Scientist: The target is glutathione S-transferase from Mesangiospermae, with this sequence: MATVEEEKAGMVLLDFWVSPFGQRCRIALAEKGLQYEYREEDLVNSKSELLLRSNPVHKKIPVLLHHGRPVCESLVILDYLDEAFPDTPQLLPAPAYARARARFWADYVDKKVYECGSRLWKLKGELQAQARAEMVEILGTLEAELGEKDWFGGDSFGLVDVALAPFTAWFYSYEKYGEFSVDKVCPTLAAWARRCGERDSVAKHLTPPEKVYAFIDVLKKKYGVE

The starting minibinder is: SPRRFSRGMSFEEAEALLAELNRATRAGDADRARAIRERFREALTPEEYRELAEEFIESAQNTGQFTESDAREFRRVHLGE

Here is the predicted structure of the unmutated complex.
């Protein structure tokens, strides 16, 4: 039997304030005008019993509880929201091929950006320079896919936009540690990032870039990786 | 949280000491790393040390400080895996 809290909330998001993956979910929920209860997890100190029960396999946020039933993984949650709420703005386009393309690029972001970015703040010297070169290549690949479109979704803010937008708050950190400028190397993508920041759903839920940077510094010391 | 291990060391103290072990190991400071491992052998049971290390790894992964590769290496070096 679902707990009273799970049934009463209807929809609960287990999240962590700085997580770009959790921010994907917050942006999507805002774009769809969906109400939910936000629950902040203390991933630095201890995970809640609710999180551990709701995602026992990975024990990670974000987790969406919908009528007490958990949906895990940010991109899976985004797909779920499109399917469960068909009368809301859709992140995925209707044609099968266009859906496949959107999922491909969202997966590219998911596999590449955070992992490479983490190497920028963790490594030094030549290995950091290699991570910089790789990040510039990743962002350049994404910029080429954006092309002349306002959004990755074309005329509408779509799945790839939601998958990538949270990382615009991390660009400041990538630039600082990697000693490069997104605006100089990827001006079209930088313009897209500014457009994202003007969108209410993003502006309300995006962590301020300087706070992301401060958080990374604290954690580097906490785990002995500075 | 004032969580404590069976022999009295607090979880906060143990976390800080494990961070220092990671730092010493990464810096190649073998004498410091050895001293810290000896302190853990005195302060924690093997089960408690594994619990601490697994929570440390999970927290570091959740906050983006450890990749899967970092986690495997950490387990290899500090948990004998």
């Amino acid at each position: 039997m679902a707990t009273v809290e799970e049934e009463k909330a209807g929809m609960v998001l287990l999240d962590f304030w700085v997580s770009p993956f959790g921010q994907r979910c917050r942006i999507a929920l805002a774009e769809k005008g969906l109400q939910y209860e936000y629950r902040e997890e203390d991933l630095v100190n201890s995970k809640s019993e609710l999180l551990l029960r709701s995602n026992p396999v990975h024990k990670k946020i974000p987790v969406l509880l919908h009528h007490g039933r958990p949906v895990c993984e940010s991109l899976v949650i985004l797909d779920y929201l499109d399917e469960a709420f068909p009368d809301t703005p859709q992140l995925l386009p209707a044609p099968a091929y266009a859906r496949a393309r959107a999922r491909f690029w969202a997966d590219y972001v998911d596999k590449k950006v955070y992992e490479c970015g983490s190497r920028l703040w963790k490594l030094k010297g030549e290995l950091q320079a290699q991570a910089r070169a790789e990040m510039v290549e990743i962002l350049g690949t994404l910029e080429a896919e954006l092309g002349e479109k306002d959004w990755f979704g074309g005329d509408s803010f779509g799945l790839v936009d939601v998958a990538l937008a949270p990382f615009t708050a991390w660009f400041y950190s990538y630039e600082k540690y990697g000693e490069f400028s997104v605006d100089k190397v990827c001006p079209t993508l930088a313009a897209w990032a500014r457009r994202c920041g003007e969108r209410d759903s993003v502006a309300k839920h995006l962590t301020p870039p300087e706070k992301v940077y401060a958080f990374i510094d604290v954690l580097k010391k906490k785990y002995g990786v500075e | 949280s004032p969580r404590r291990f069976s022999r009295g060391m607090s979880f906060e103290e143990a976390e800080a000491l494990l961070a220092e072990l990671n730092r010493a190991t990464r810096a190649g400071d073998a004498d410091r790393a050895r001293a810290i491992r000896e302190r853990f052998r005195e302060a924690l049971t093997p089960e408690e040390y594994r619990e601490l290390a697994e929570e440390f790894i999970e927290s570091a992964q959740n906050t983006g400080q450890f990749t899967e590769s970092d986690a495997r290496e950490f387990r290899r070096v500090h948990l004998g895996e």

Colleague: All structures and effects of sequence changes here are inferred from computed predictions, not measured.

Scientist: What happens in the first trial, with E15F in the binder's first helix?

Colleague: The predicted effect is strongly positive. Glutamate forms a salt bridge with target K222, while phenylalanine lies against both K222 and Y223. An aromatic ring may suit the lysine's hydrocarbon stem and the neighbouring tyrosine, though contacts also shift elsewhere, with binder S59 and T63 gaining hydrogen bonds to Y223. This variant becomes the parent, the design to build on and compare against.

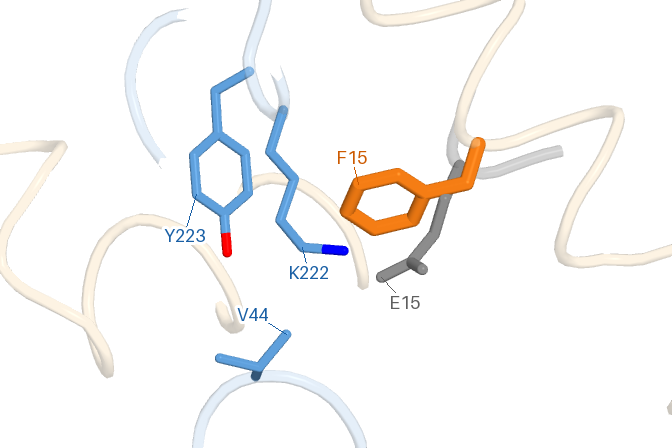
E15F near target V44, K222 and Y223, with the old side chain gray, the new one orange and target residues blue. Each close-up shows one of several predicted models, with close polar atoms joined by dashes; the text counts only contacts that most of the models share.

Scientist: What about Q65A, in the loop after the binder's third helix?

Colleague: It is predicted to strengthen binding, and it is carried forward. Alanine gives up glutamine's hydrogen bond to target W121 and its contact with K220 and V225, but keeps the backbone hydrogen bond to K122 and still rests against L219 and Y223. The lost contacts don't explain the gain, though a small nonpolar group may fit more comfortably here.

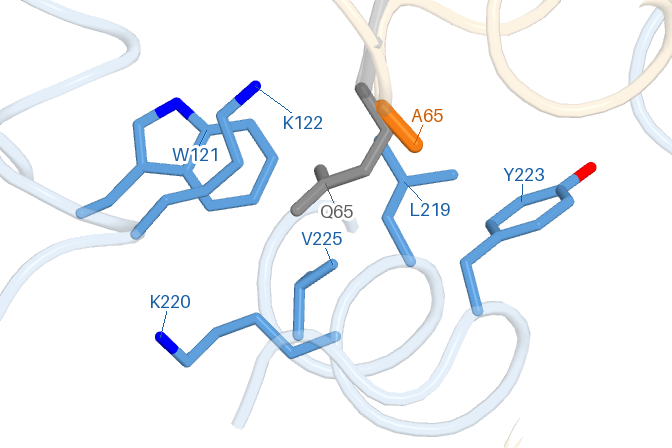
Q65A among target W121, K122, L219, K220, Y223 and V225.

Scientist: And F56M, in the third helix?

Colleague: Predicted binding is about the same, so the parent stays. Methionine leans on target Y223 as phenylalanine does, suggesting that this contact doesn't require an aromatic ring.

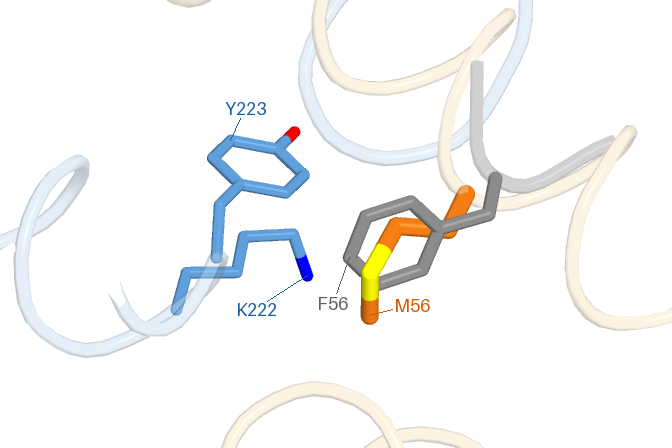
F56M beside target K222 and Y223.

Scientist: How does S59I, a turn further along, fare?

Colleague: The predicted effect is negative, and serine stays. Serine hydrogen-bonds to target Y223 through both its side chain and its backbone. Isoleucine touches Y223 and V44 but makes neither bond. Its branched, nonpolar side chain seems a poor exchange for that polar pairing, even though binder T63 picks up a hydrogen bond to the tyrosine.

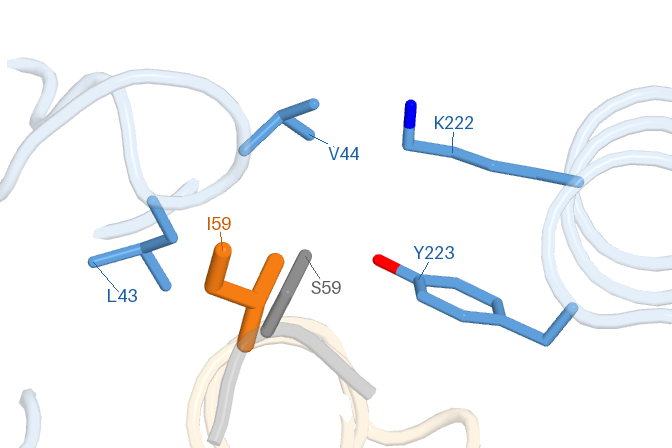
S59I with target L43, V44, K222 and Y223.

Scientist: What does E81D do at the binder's C-terminus?

Colleague: Its predicted effect is neutral, and it isn't kept. Neither acid makes lasting contact with the target, so shortening the side chain plausibly matters little.

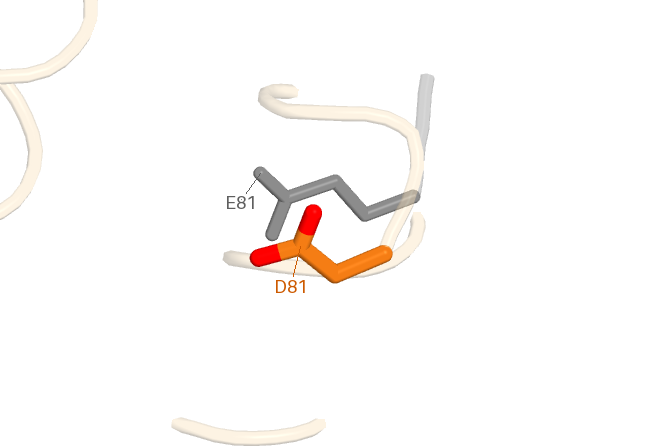
E81D, with no target residue close enough to be drawn.

Scientist: Back at binder position 59, what about S59D?

Colleague: Predicted binding hardly moves, leaving the parent in place. Aspartate preserves serine's hydrogen bonds to target Y223 and adds a salt bridge to K222. Set beside isoleucine, this suggests that bonding to the tyrosine is what counts here, with no evident benefit from the extra charge pair.

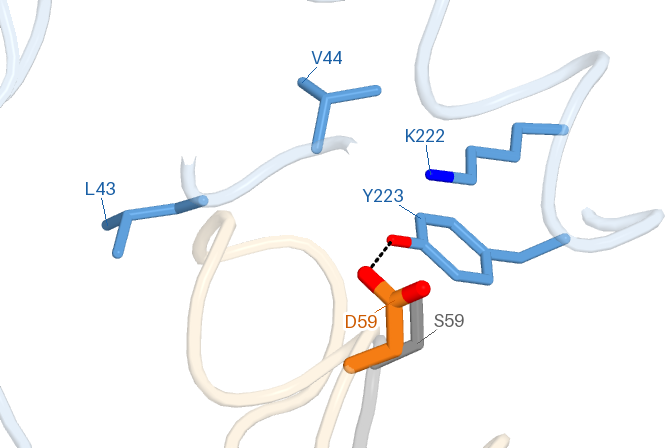
S59D with target L43, V44, K222 and Y223.

Scientist: R23E reverses a charge in the first helix. What follows?

Colleague: There is no appreciable change in predicted binding, so arginine stays. Its salt bridge to target E226 and hydrogen bond to the K221 backbone are lost. Glutamate, however, keeps the backbone-to-backbone bond with G224, still lies against G224 and E226, and bonds to the E226 backbone. The positive charge looks dispensable.

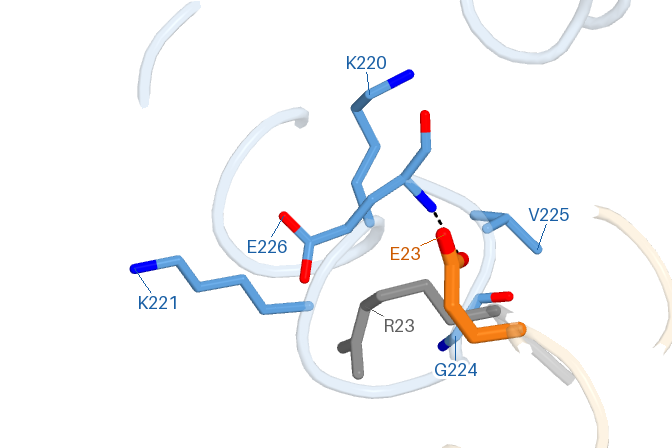
R23E near target K220, K221, G224, V225 and E226.

Scientist: What comes of adding a hydroxyl with F56Y?

Colleague: The prediction is level with the parent, which is retained. Tyrosine keeps the contact with target Y223 and adds a hydrogen bond to its backbone. Phenylalanine, methionine and tyrosine all fare alike, so covering Y223 with a sizeable, largely nonpolar group appears sufficient.

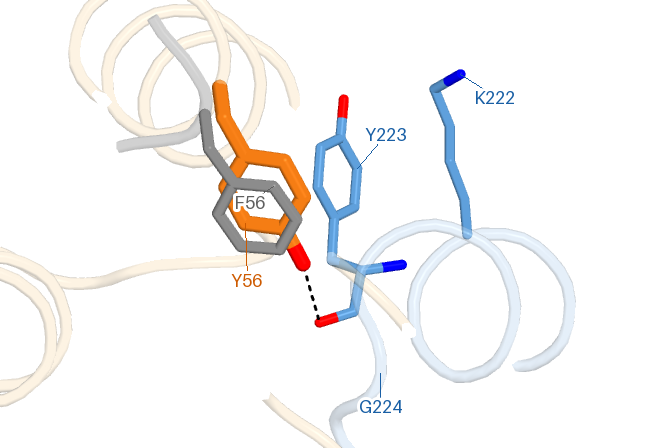
F56Y beside target K222, Y223 and G224.

Scientist: And the substitution E58N, in the third helix?

Colleague: It is predicted to strengthen binding greatly, and it joins the parent. By this stage glutamate only grazes target K47. Asparagine hydrogen-bonds to K47 and to the backbone of target H58. Nearby, binder Q61 meets target K60, binder N62 trades K47 for the backbone of target K59, and binder S59 bonds to the backbone of target L43. The shorter, neutral amide can both donate and accept hydrogen bonds, which may help this helix settle against the target's loops.

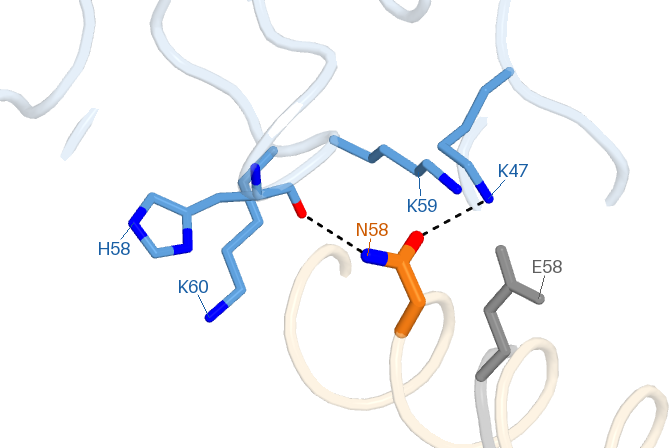
E58N with target K47, H58, K59 and K60.

Scientist: How does N22T, in the first helix, compare with that parent?

Colleague: They are about even in predicted binding, so asparagine remains. It hydrogen-bonds to the backbones of target Y223 and G224, whereas threonine only brushes those residues and V225. Binder R26 gains a bond to the V225 backbone, which may offset the loss.

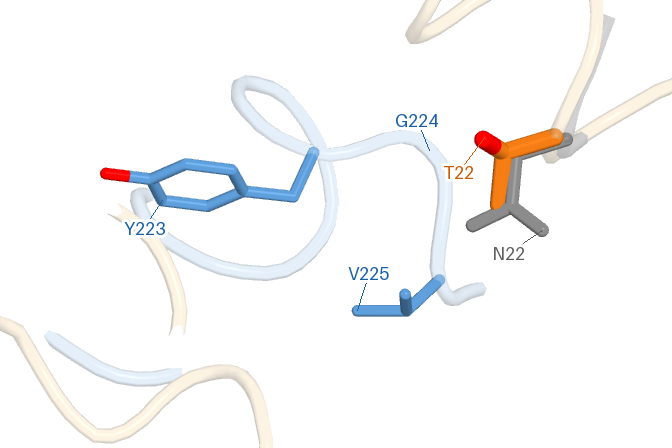
N22T near target Y223, G224 and V225.

Scientist: What about G64P, in the loop after the third helix?

Colleague: The predicted effect is strongly negative, and glycine is kept. Glycine makes only glancing contact with target Y114, W121 and L219. Proline presses against Y114, W170 and L219 and gains a backbone hydrogen bond to K122, but binder T63 loses contact with target F16, L43 and V44. Proline's ring restricts the backbone, so it probably reshapes the loop and displaces its neighbour.

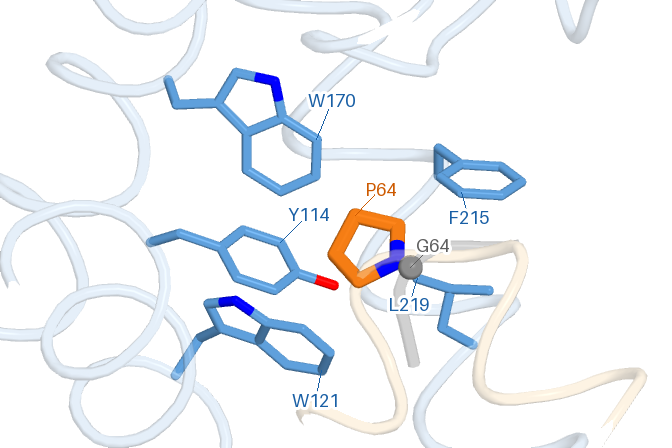
G64P among target Y114, W121, W170, F215 and L219.

Scientist: What does E68H do in the fourth helix?

Colleague: It leaves predicted binding much as it was and isn't adopted. Histidine loses the salt bridge to target K60 but retains the backbone hydrogen bond to target E115, so that bridge seems to contribute little.

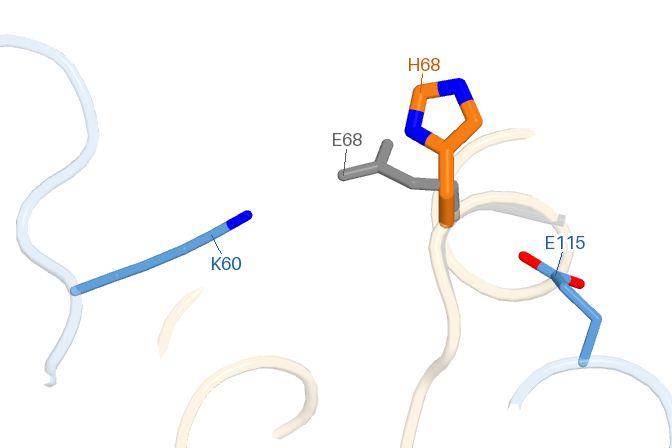
E68H beside target K60 and E115.

Scientist: And R23E again, now on the parent carrying N58?

Colleague: Again the predicted effect is neutral, and arginine stays. This time glutamate loses contact with target E226 as well as the bond to K221, keeping only its fit and backbone bond with G224. That supports the idea that the backbone matters more here than the charge.

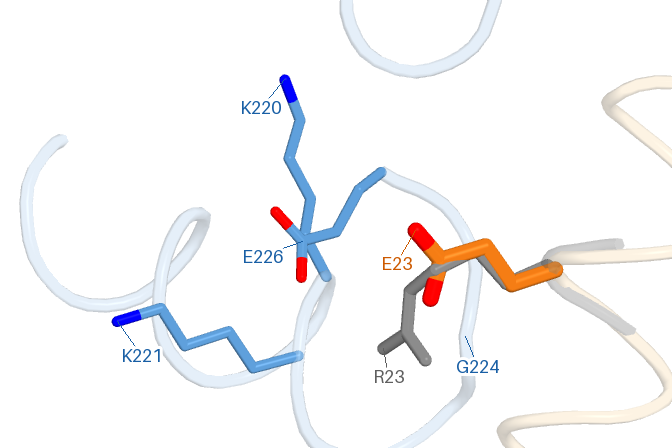
R23E near target K220, K221, G224 and E226.

Scientist: What happens with F15S, in the first helix?

Colleague: Little changes in predicted binding, and the parent keeps phenylalanine. Serine gives up the ring's contacts with target K222 and Y223 and forms no stable replacement. Those contacts alone therefore don't explain the large gain from E15F. Removing glutamate may be what helps, or the later substitutions may make the ring dispensable; these trials can't separate the two.

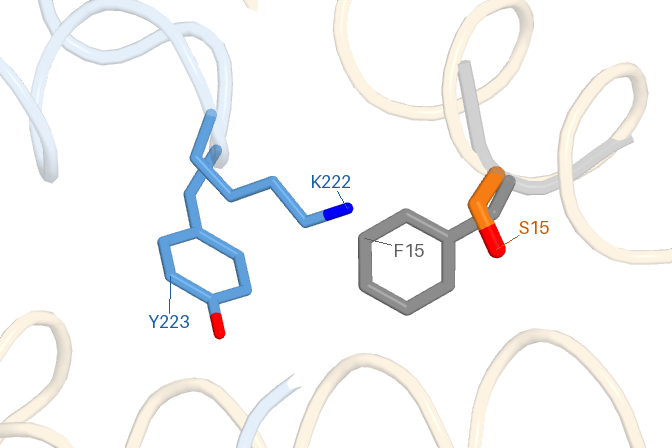
F15S beside target K222 and Y223.

Scientist: How about T67D, in the loop just before the fourth helix?

Colleague: It is predicted to weaken binding sharply, so threonine stays. Threonine nestles against target Y114 and E115 and hydrogen-bonds to E115. Aspartate instead puts a negative charge beside that glutamate, making repulsion the likely cause. The disturbance also reaches binder N58, which loses its hydrogen bonds to target K47 and H58.

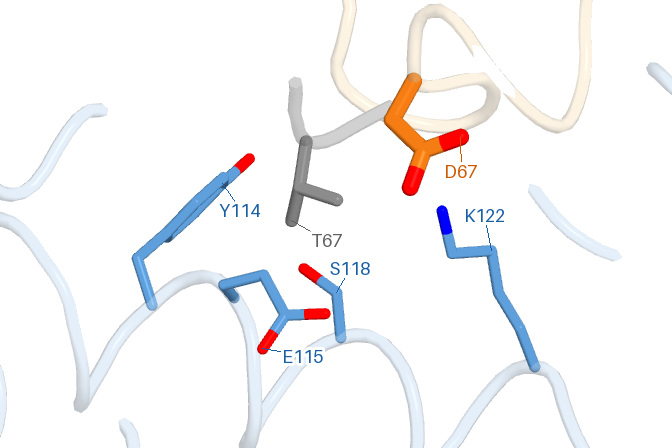
T67D with target Y114, E115, S118 and K122.

Scientist: Which design ranks best overall?

Colleague: The E15F/E58N/Q65A variant, which has a confidently modelled interface and is predicted to bind far better than the start. Its sequence is: SPRRFSRGMSFEEAFALLAELNRATRAGDADRARAIRERFREALTPEEYRELAEEFINSAQNTGAFTESDAREFRRVHLGE

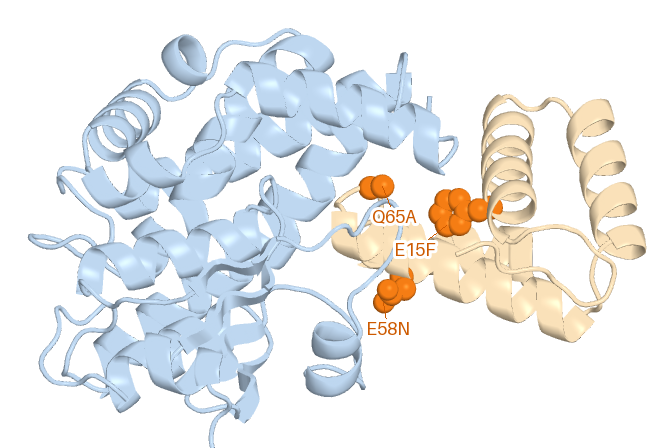
The whole final complex, with the target pale blue, the binder pale orange and side chains that differ from the start as orange spheres.

Scientist: So what does this target want from a binder?

Colleague: The predictions favor surrounding target Y223, here with binder F15, A19, F56, S59, A60, T63 and A65. Binder position 56 accepts an aromatic residue or methionine, 59 prefers a small hydrogen-bonding side chain, and 65 does better with alanine than glutamine. At 15, phenylalanine far outranks glutamate, though serine matches it in the later parent.

They also favor a neutral amide at binder position 58, facing target K47 and H58, with binder N62 and T63 seated against the nearby target loops. Flexible glycine suits binder position 64, and an uncharged hydrogen-bond donor, threonine, suits 67 beside target E115. The salt bridges from binder positions 23 and 68 appear optional. What the predictions argue against is nonpolar isoleucine at 59 and, above all, proline at 64 or a negative charge at 67.